# Side-chain preferences of a minibinder against the copper chaperone PCu(A)C

An arginine, flanked by an aspartate and a methionine, stands out on a loop of the site considered here. The target is the copper chaperone PCu(A)C from Hyphomicrobiales, and the design is a helical minibinder of 71 residues. All structures and mutational effects described below come from computation, not from experiment.

Target sequence: MLRASLLSLSLFATAAFAQDQDGHDHHLAEAGGLRAVHAWTNAGDGPDTLVYMEIENRSGREATLTGAHSDVAASATLVGLRNEGGELRMAEIDRMPLPDGSQLQLSPNGLAIRLSAMEGPLARGDSFDLTLTFGDADLDVHVDVEAGNATQHSHAGHAH

Starting binder: MIEELIKKIKKYFISELELEEAYEEGKKIYEEYKKVLKEVGDNDEKLEELYEFFEIFKWFFYYMESEMKRQ

In silico complex, binder last:
Amino acid sequence: MLRASLLSLSLFATAAFAQDQDGHDHHLAEAGGLRAVHAWTNAGDGPDTLVYMEIENRSGREATLTGAHSDVAASATLVGLRNEGGELRMAEIDRMPLPDGSQLQLSPNGLAIRLSAMEGPLARGDSFDLTLTFGDADLDVHVDVEAGNATQHSHAGHAH
Amino acid sequence: MIEELIKKIKKYFISELELEEAYEEGKKIYEEYKKVLKEVGDNDEKLEELYEFFEIFKWFFYYMESEMKRQ
């Protein structure tokens, strides 16, 4: 699953289908040099969902994602691959550090934000807000709901 | 060259190194990645596989770097 973000460039739709008319779109959230790009999750009925995005730190200082919150879920946790006794497993993690000038791709089977006890099902085409906590700073992000079998966000000209 | 680096990264993920050794080994892997990118062309599927493993590696490396600063 590590290749999901790289493979989506070729499969489903052109940029014209997903384009916003005026370039004011929900695909980029930015505050204080912290950026979240193309946040998405899968449609589904489950009590939990995983949220993915690219996070960039252009702030001039180290930044660390320590938590998240959304009104559509009872709680949010950070999850990522960890070495647990010689095996890689997705597990809860306490933070995602981002050195100045760095970026991390939250993608299936790597890193994600888990929303738990969702208020209700998510349908393709829905969206909701998610607040990322970077210590004493917050970043408000719009999350798009993609098809239940999606492995990448489709609105940037890449289809599932 | 790419395949050798991918194998090294995979072994690194499951290594039982203590924090300081893991961080020092991680720095070597990061430098090797930069060298490999300079030496190879932008032309095949192995490069995409390398990018995927390196994204996971970055998470491990940044986390260990953060832990080193907390000591």

In the starting model, the binder's third helix runs past target Leu81, Ile93, Leu104 and Leu111 toward the loop bearing that arginine, Arg95. The end of the first helix and the loop after it meet target Asn83, Gly86 and Leu88. Each trial modifies the best design so far, called the baseline, and is compared with it.

## 1. Y62T

Variant Y62T is predicted to be strongly affinity-lowering. Binder Tyr62, in the third helix, rests against target Pro97, Pro99, Ser102 and Leu104, whereas the threonine variant cannot be placed reliably on the target. A short, branched side chain probably cannot cover the surface that the ring spans. The starting design remains the baseline.

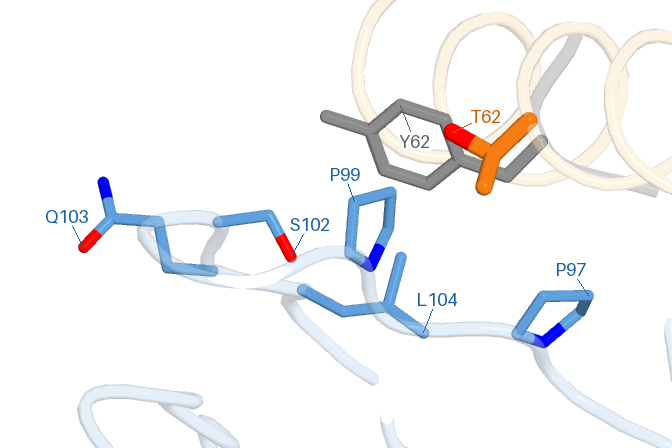
Y62T beside target Pro97, Pro99, Ser102 and Leu104, with the old side chain in gray, the new one in orange and target residues in blue. In every panel, a dashed line is a polar contact in that particular model; only those that persist from model to model count as bonds in the text.

## 2. K58R

All told, the K58R variant is expected to bind the target much more weakly. Binder Lys58 donates a hydrogen bond from the third helix to the backbone of target Gln103; with arginine, no dependable complex emerges. Since the charge is conserved, the bulk or geometry of the guanidinium group may be responsible. Lysine stays.

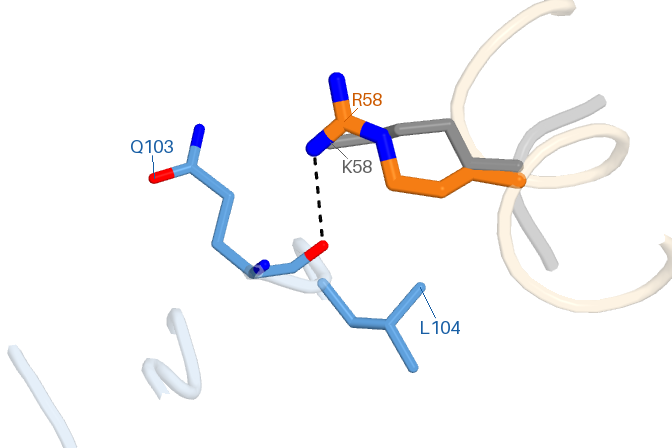
K58R beside target Gln103 and Leu104.

## 3. E65D

Variant E65D shows a computed loss in affinity and is set aside. Binder Glu65 only grazes target Pro99, and aspartate makes no lasting contact. The binder nevertheless shifts, gaining contacts with target Leu104, Asn109 and Gly110, while its Trp59 and Phe60 lose their hold on target Leu81 and its Tyr63 loses a hydrogen bond to target Asp94. The local contacts do not explain this movement, although aspartate's poor helix propensity might.

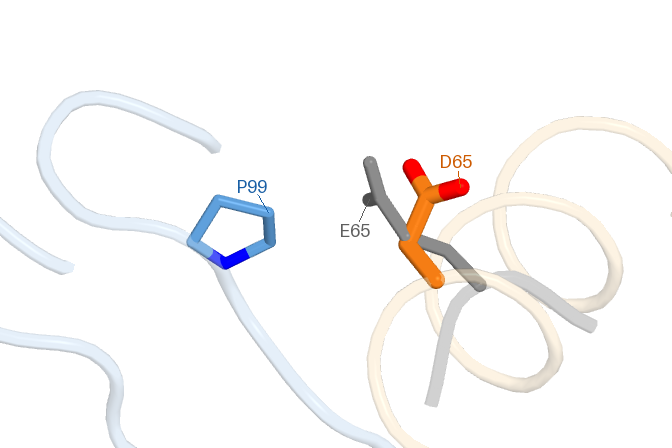
E65D near target Pro99.

## 4. Y62W

With Y62W introduced, the predicted affinity of the binder falls. Tryptophan meets the same target residues as tyrosine, but nearby, binder Trp59 gives up its hydrogen bond to the target Leu81 backbone while gaining contact with Leu104, and binder Phe60 leaves Leu81. The larger ring seems to fit at its neighbours' expense, though it costs less than threonine. Tyrosine is retained.

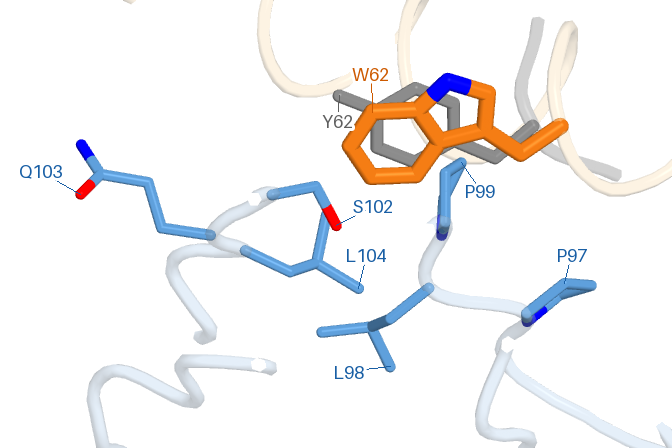
Y62W among target Pro97, Pro99, Ser102 and Leu104.

## 5. Y63K

Variant Y63K is modelled as severely affinity-lowering. Binder Tyr63 lies against target Asp94 and Arg95 and hydrogen-bonds to both; the lysine variant has no well-defined placement. Lysine could in principle pair with the aspartate, but it lacks the flat ring that probably seats the helix against this loop. The baseline is unchanged.

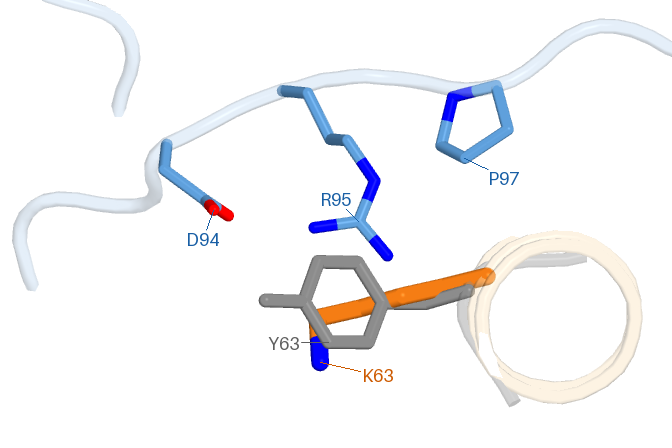
Y63K laid onto the earlier design's pose, with target Asp94, Arg95 and Pro97.

## 6. K46G+E52I+I56V+W59M

Taken together, the K46G+E52I+I56V+W59M variant is predicted to bind more strongly, and it becomes the baseline. Binder Met59 forfeits tryptophan's hydrogen bond to the target Leu81 backbone, but keeps target Ile93 and Leu111 and adds Met96 and Leu104. Binder Val56 retains target Leu81 and also reaches Gly110 and Leu111. Binder Ile52 brushes target residues Ser107 to Gly110, where glutamate made no persistent contact, and loop position 46 stays unengaged.

Elsewhere, binder Ile14, Phe53 and Lys58 settle against target Asn83, Leu81 and Leu104, respectively. Binder Phe13 and Ser15 lose their backbone hydrogen bonds to Asn83, and binder Phe60 parts from Leu81. A closer nonpolar fit plausibly underlies the gain, but no single mutation can be credited.

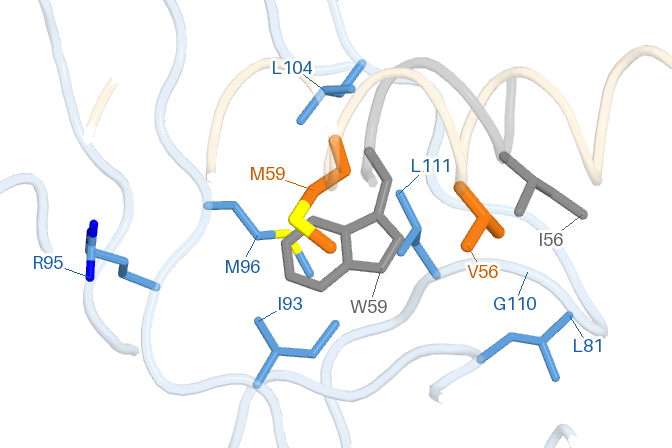
W59M and I56V with target Leu81, Ile93, Met96, Leu104, Gly110 and Leu111.

## 7. Y63E

Variant Y63E, modelled against the target, shows a large loss in affinity and is discarded. Glutamate keeps none of the tyrosine's contacts with target Asp94, Arg95 and Pro97. The binder moves, separating its Ser66 from Pro97 and breaking the salt bridge from its Glu67 to Arg95. As neither charge replaces tyrosine, the missing ring and hydroxyl are the likelier cause.

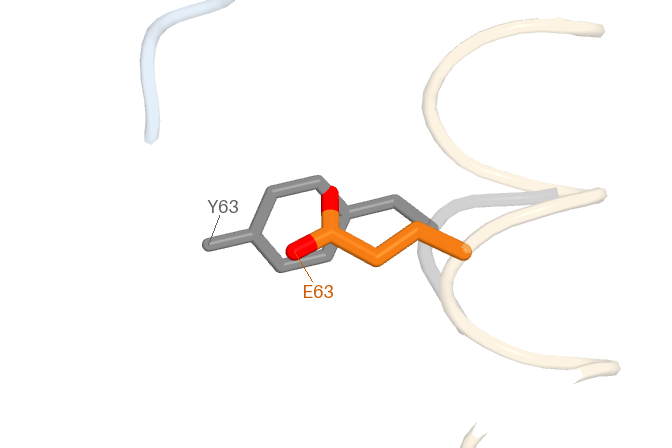
Y63E with the old binder laid onto the new pose and no target residue close enough to be drawn.

## 8. E16D

With E16D introduced, the computed affinity holds about steady. Binder Glu16, in the loop after the first helix, has no stable partner in this baseline, and aspartate only skims target Asn83. Shortening so peripheral an acid appears to matter little, and the mutation is not carried forward.

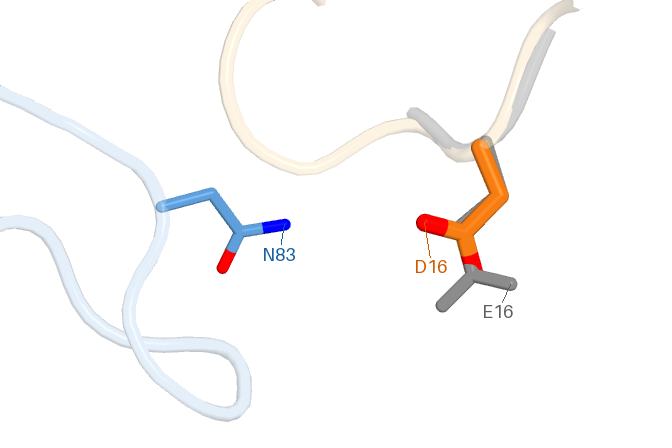
E16D near target Asn83.

## 9. Y51M+E55Q+S66T+E67D

Variant Y51M+E55Q+S66T+E67D is predicted to be sharply affinity-lowering. In the baseline's third helix, Tyr51 has no settled contact, Glu55 hydrogen-bonds to the backbone of target Gln105, Ser66 engages target Arg95 and Pro97, and Glu67 pairs with Arg95. The variant yields no trustworthy arrangement. Even conservative replacements may upset polar contacts that depend on reach and charge, but their effects cannot be separated here. None is kept.

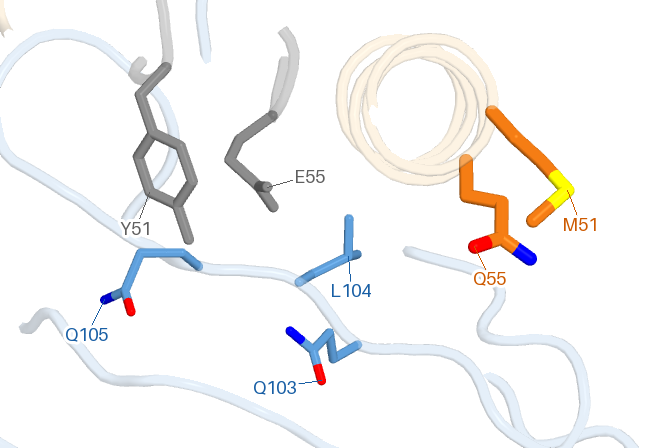
E55Q and Y51M laid onto the earlier design's pose, with target Gln103, Leu104 and Gln105.

## 10. E55L

Overall, the E55L variant is expected to bind far more weakly. Binder Glu55 lies along target Gln105 as well as bonding to its backbone, and with leucine the binder's position becomes uncertain. Leucine offers nonpolar surface but no side-chain acceptor, which suggests that the hydrogen bond matters. Glutamate stays.

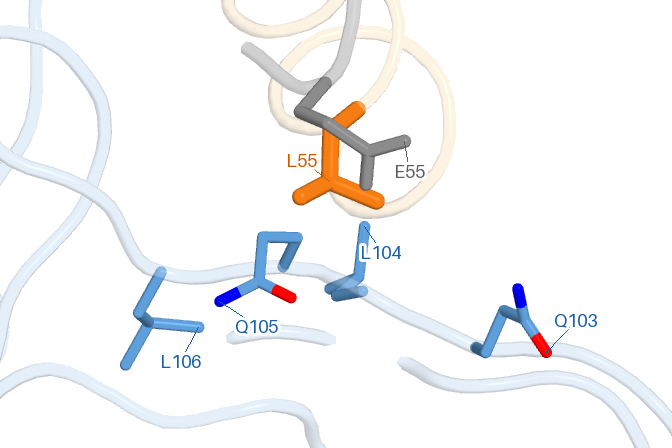
E55L laid onto the earlier design's pose, with target Gln103 through Leu106.

## 11. Y62E

Variant Y62E gives a large predicted loss in affinity and is not retained. The tyrosine's contacts with target Pro97, Pro99, Ser102 and Leu104 give way to a poorly defined complex. Prolines stack well against aromatic rings, and probably offer little to compensate a carboxylate for losing its surrounding water.

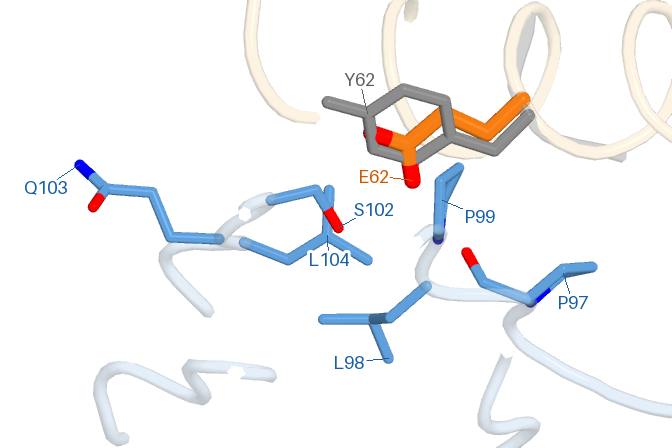
Y62E laid onto the earlier design's pose, with target Pro97, Pro99, Ser102 and Leu104.

## 12. F60Y

With F60Y introduced, the modelled affinity rises. Binder Phe60 has no consistent target contact in the baseline, whereas tyrosine hydrogen-bonds to the backbone of target Leu81. The added hydroxyl is the only chemical difference and likely explains the gain, engaging the same strand residue that binder Trp59 bonds to in the starting design. Tyr60 joins the baseline.

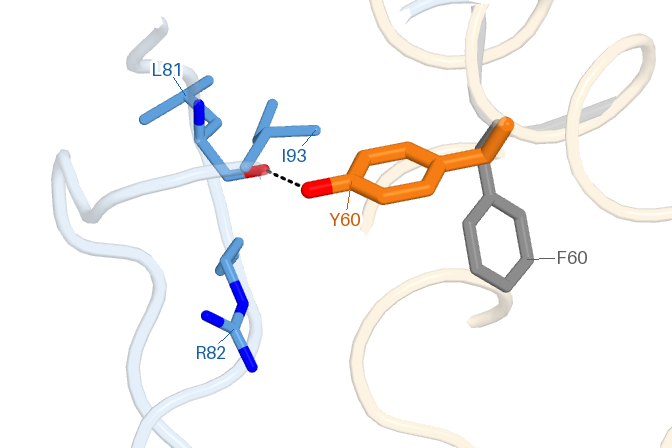
F60Y beside target Leu81, Arg82 and Ile93.

## 13. K58L

Variant K58L is computed to be strongly affinity-lowering. Binder Lys58 now touches target Leu104 while bonding to the Gln103 backbone; the leucine variant does not dock convincingly. Together with K58R, this suggests that the site favors a slender chain ending in a compact charged donor. Lysine is again retained.

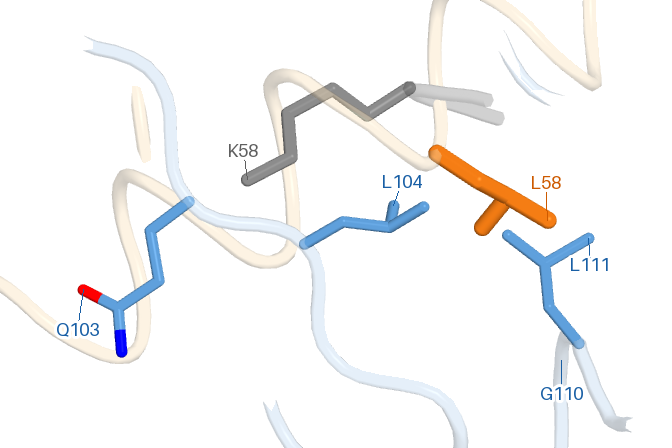
K58L with target Gln103, Leu104, Gly110 and Leu111.

## 14. E67Q

All told, the E67Q variant is predicted to bind more weakly, and it is dropped. The salt bridge from binder Glu67 to target Arg95 disappears, and glutamine finds no steady partner. Binder Tyr63 also loses target Asp94, and binder Ser66 its hydrogen bond to Arg95. Because glutamine is nearly the same size, the charge itself appears to hold this end of the helix against the loop.

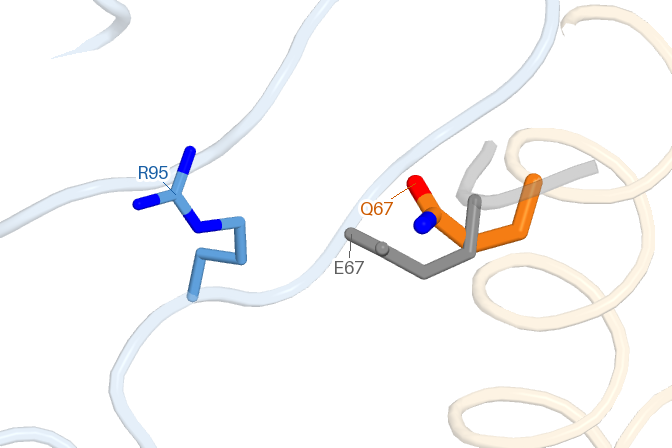
E67Q near target Arg95.

## 15. F13L

Variant F13L shows a computed gain in affinity and becomes the baseline. At this position in the binder's first helix, phenylalanine and leucine both lean on target Leu88. The smaller aliphatic side chain may fit more comfortably, but the unchanged contacts do not account for the improvement.

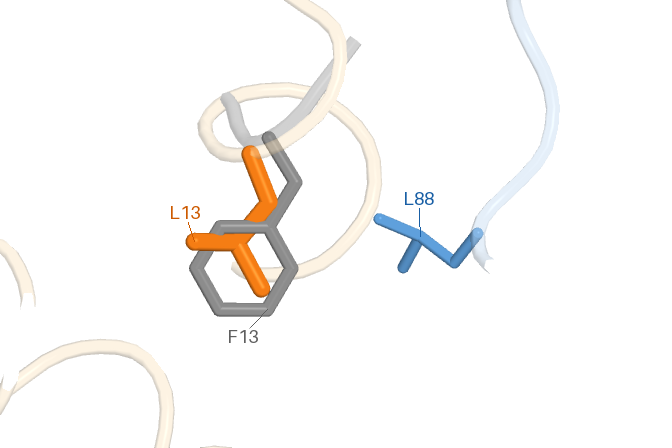
F13L beside target Leu88.

## 16. I14L+I52E+V56I+Y60F

With I14L+I52E+V56I+Y60F introduced, the predicted affinity falls steeply. Binder Leu14 keeps the backbone hydrogen bond to target Asn83 and the contact with Leu88, but exchanges packing against Asn83 and Gly86 for Glu87. The other mutations restore starting binder residues: Glu52 disengages, Ile56 loses target Gly110 and Leu111, and Phe60 touches target Leu81 and Arg82 without the hydrogen bond.

Binder residues 13, 15 and 16 regain their original hydrogen bonds to target Asn83 and Gly86, while binder Lys10, Phe53 and Met59 lose target Leu88, Leu81 and Ile93, respectively. The recovered bonds apparently do not offset the losses, though no mutation is isolated here. The baseline stands.

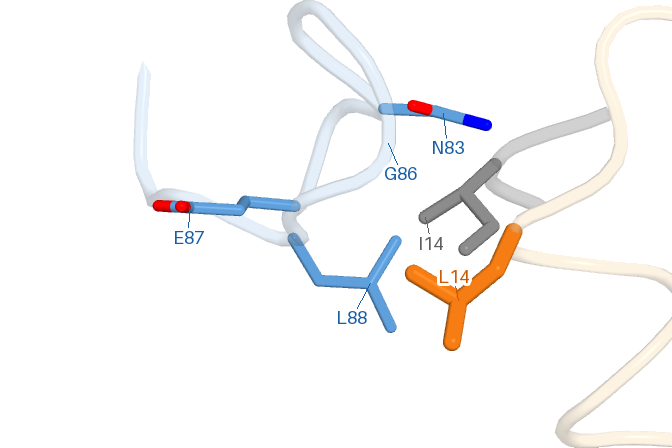
I14L among target Asn83, Gly86, Glu87 and Leu88.

## 17. Y62K

Variant Y62K is modelled as heavily affinity-lowering and is not adopted. Binder Tyr62 contacts only target Pro99 and Ser102 in this baseline, yet lysine leaves the binding mode unresolved. Small polar, acidic and basic replacements all cost more than tryptophan does, pointing to a need for an aromatic ring of suitable size.

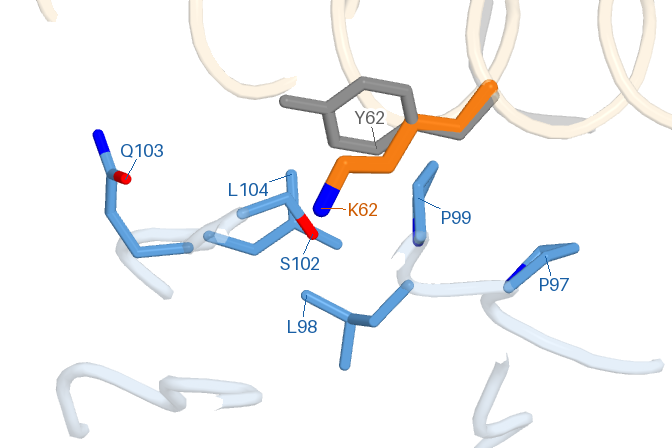
Y62K laid onto the earlier design's pose, with target Pro97, Pro99, Ser102 and Leu104.

## 18. Y63R

Overall, the Y63R variant is expected to bind much more weakly. Binder Tyr63 hydrogen-bonds to target Asp94 and Arg95 and lies against them and Pro97; arginine gives no credible complex. Although planar and able to donate hydrogen bonds, its guanidinium group seems a poor substitute for a phenol, and it may also repel Arg95. Tyrosine stays.

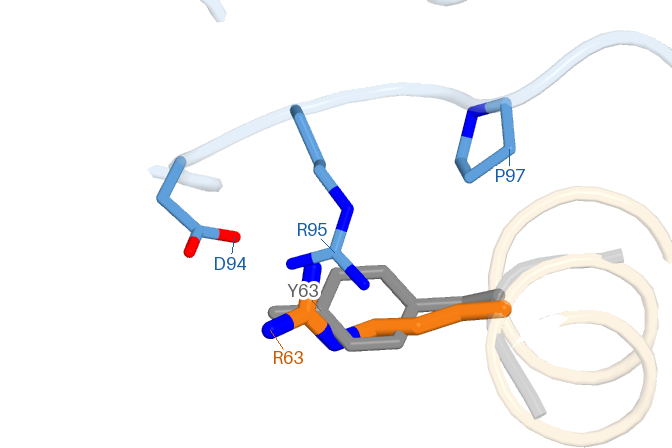
Y63R laid onto the earlier design's pose, with target Asp94, Arg95 and Pro97.

## The resulting design and what the target favors

The best design is that of trial 15, carrying F13L+K46G+E52I+I56V+W59M+F60Y. It is predicted to bind far better than the starting design, and its interface is modelled with confidence.

Final binder: MIEELIKKIKKYLISELELEEAYEEGKKIYEEYKKVLKEVGDNDEGLEELYIFFEVFKMYFYYMESEMKRQ

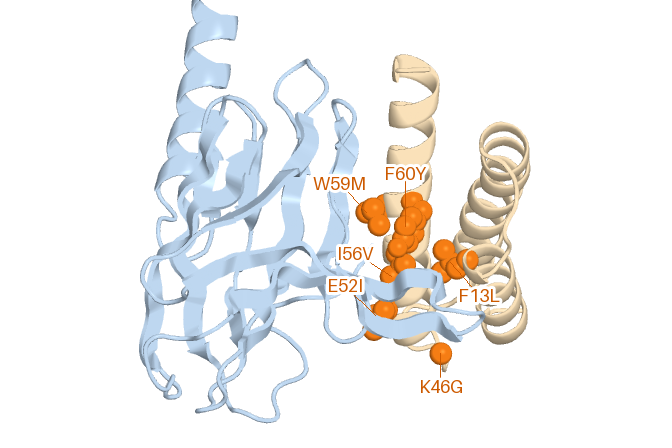
The whole final complex, with the target in pale blue, the binder in pale orange and side chains that differ from the start as orange spheres.

The predictions favor an interface carried mainly by the binder's third helix. Tyrosine is preferred at position 62, against target Pro99 and Ser102, and at 63, against target Asp94, Arg95 and Pro97, with glutamate at 67 to pair with Arg95. The target's strands offer backbone hydrogen bonds: Gln105 to binder Glu55, Gln103 to binder Lys58, and Leu81 to binder Tyr60.

Over the nonpolar surface of target Leu81, Ile93, Met96, Leu104 and Leu111, the models favor binder Val56 and Met59, with Ile52 at the rim, although these are supported only as a group that includes Gly46. In the first helix, leucine is preferred to phenylalanine at 13, where it joins binder Ile14 against target Leu88, while loop position 16 accepts either acid.

The predictions argue against non-aromatic residues or a larger ring at binder position 62, either charge at 63, arginine or leucine at 58, leucine at 55, and removal of the charge at 67. Even a residue at the margin warrants care, since shortening binder Glu65 to aspartate is enough to shift the modelled complex and lower its predicted affinity.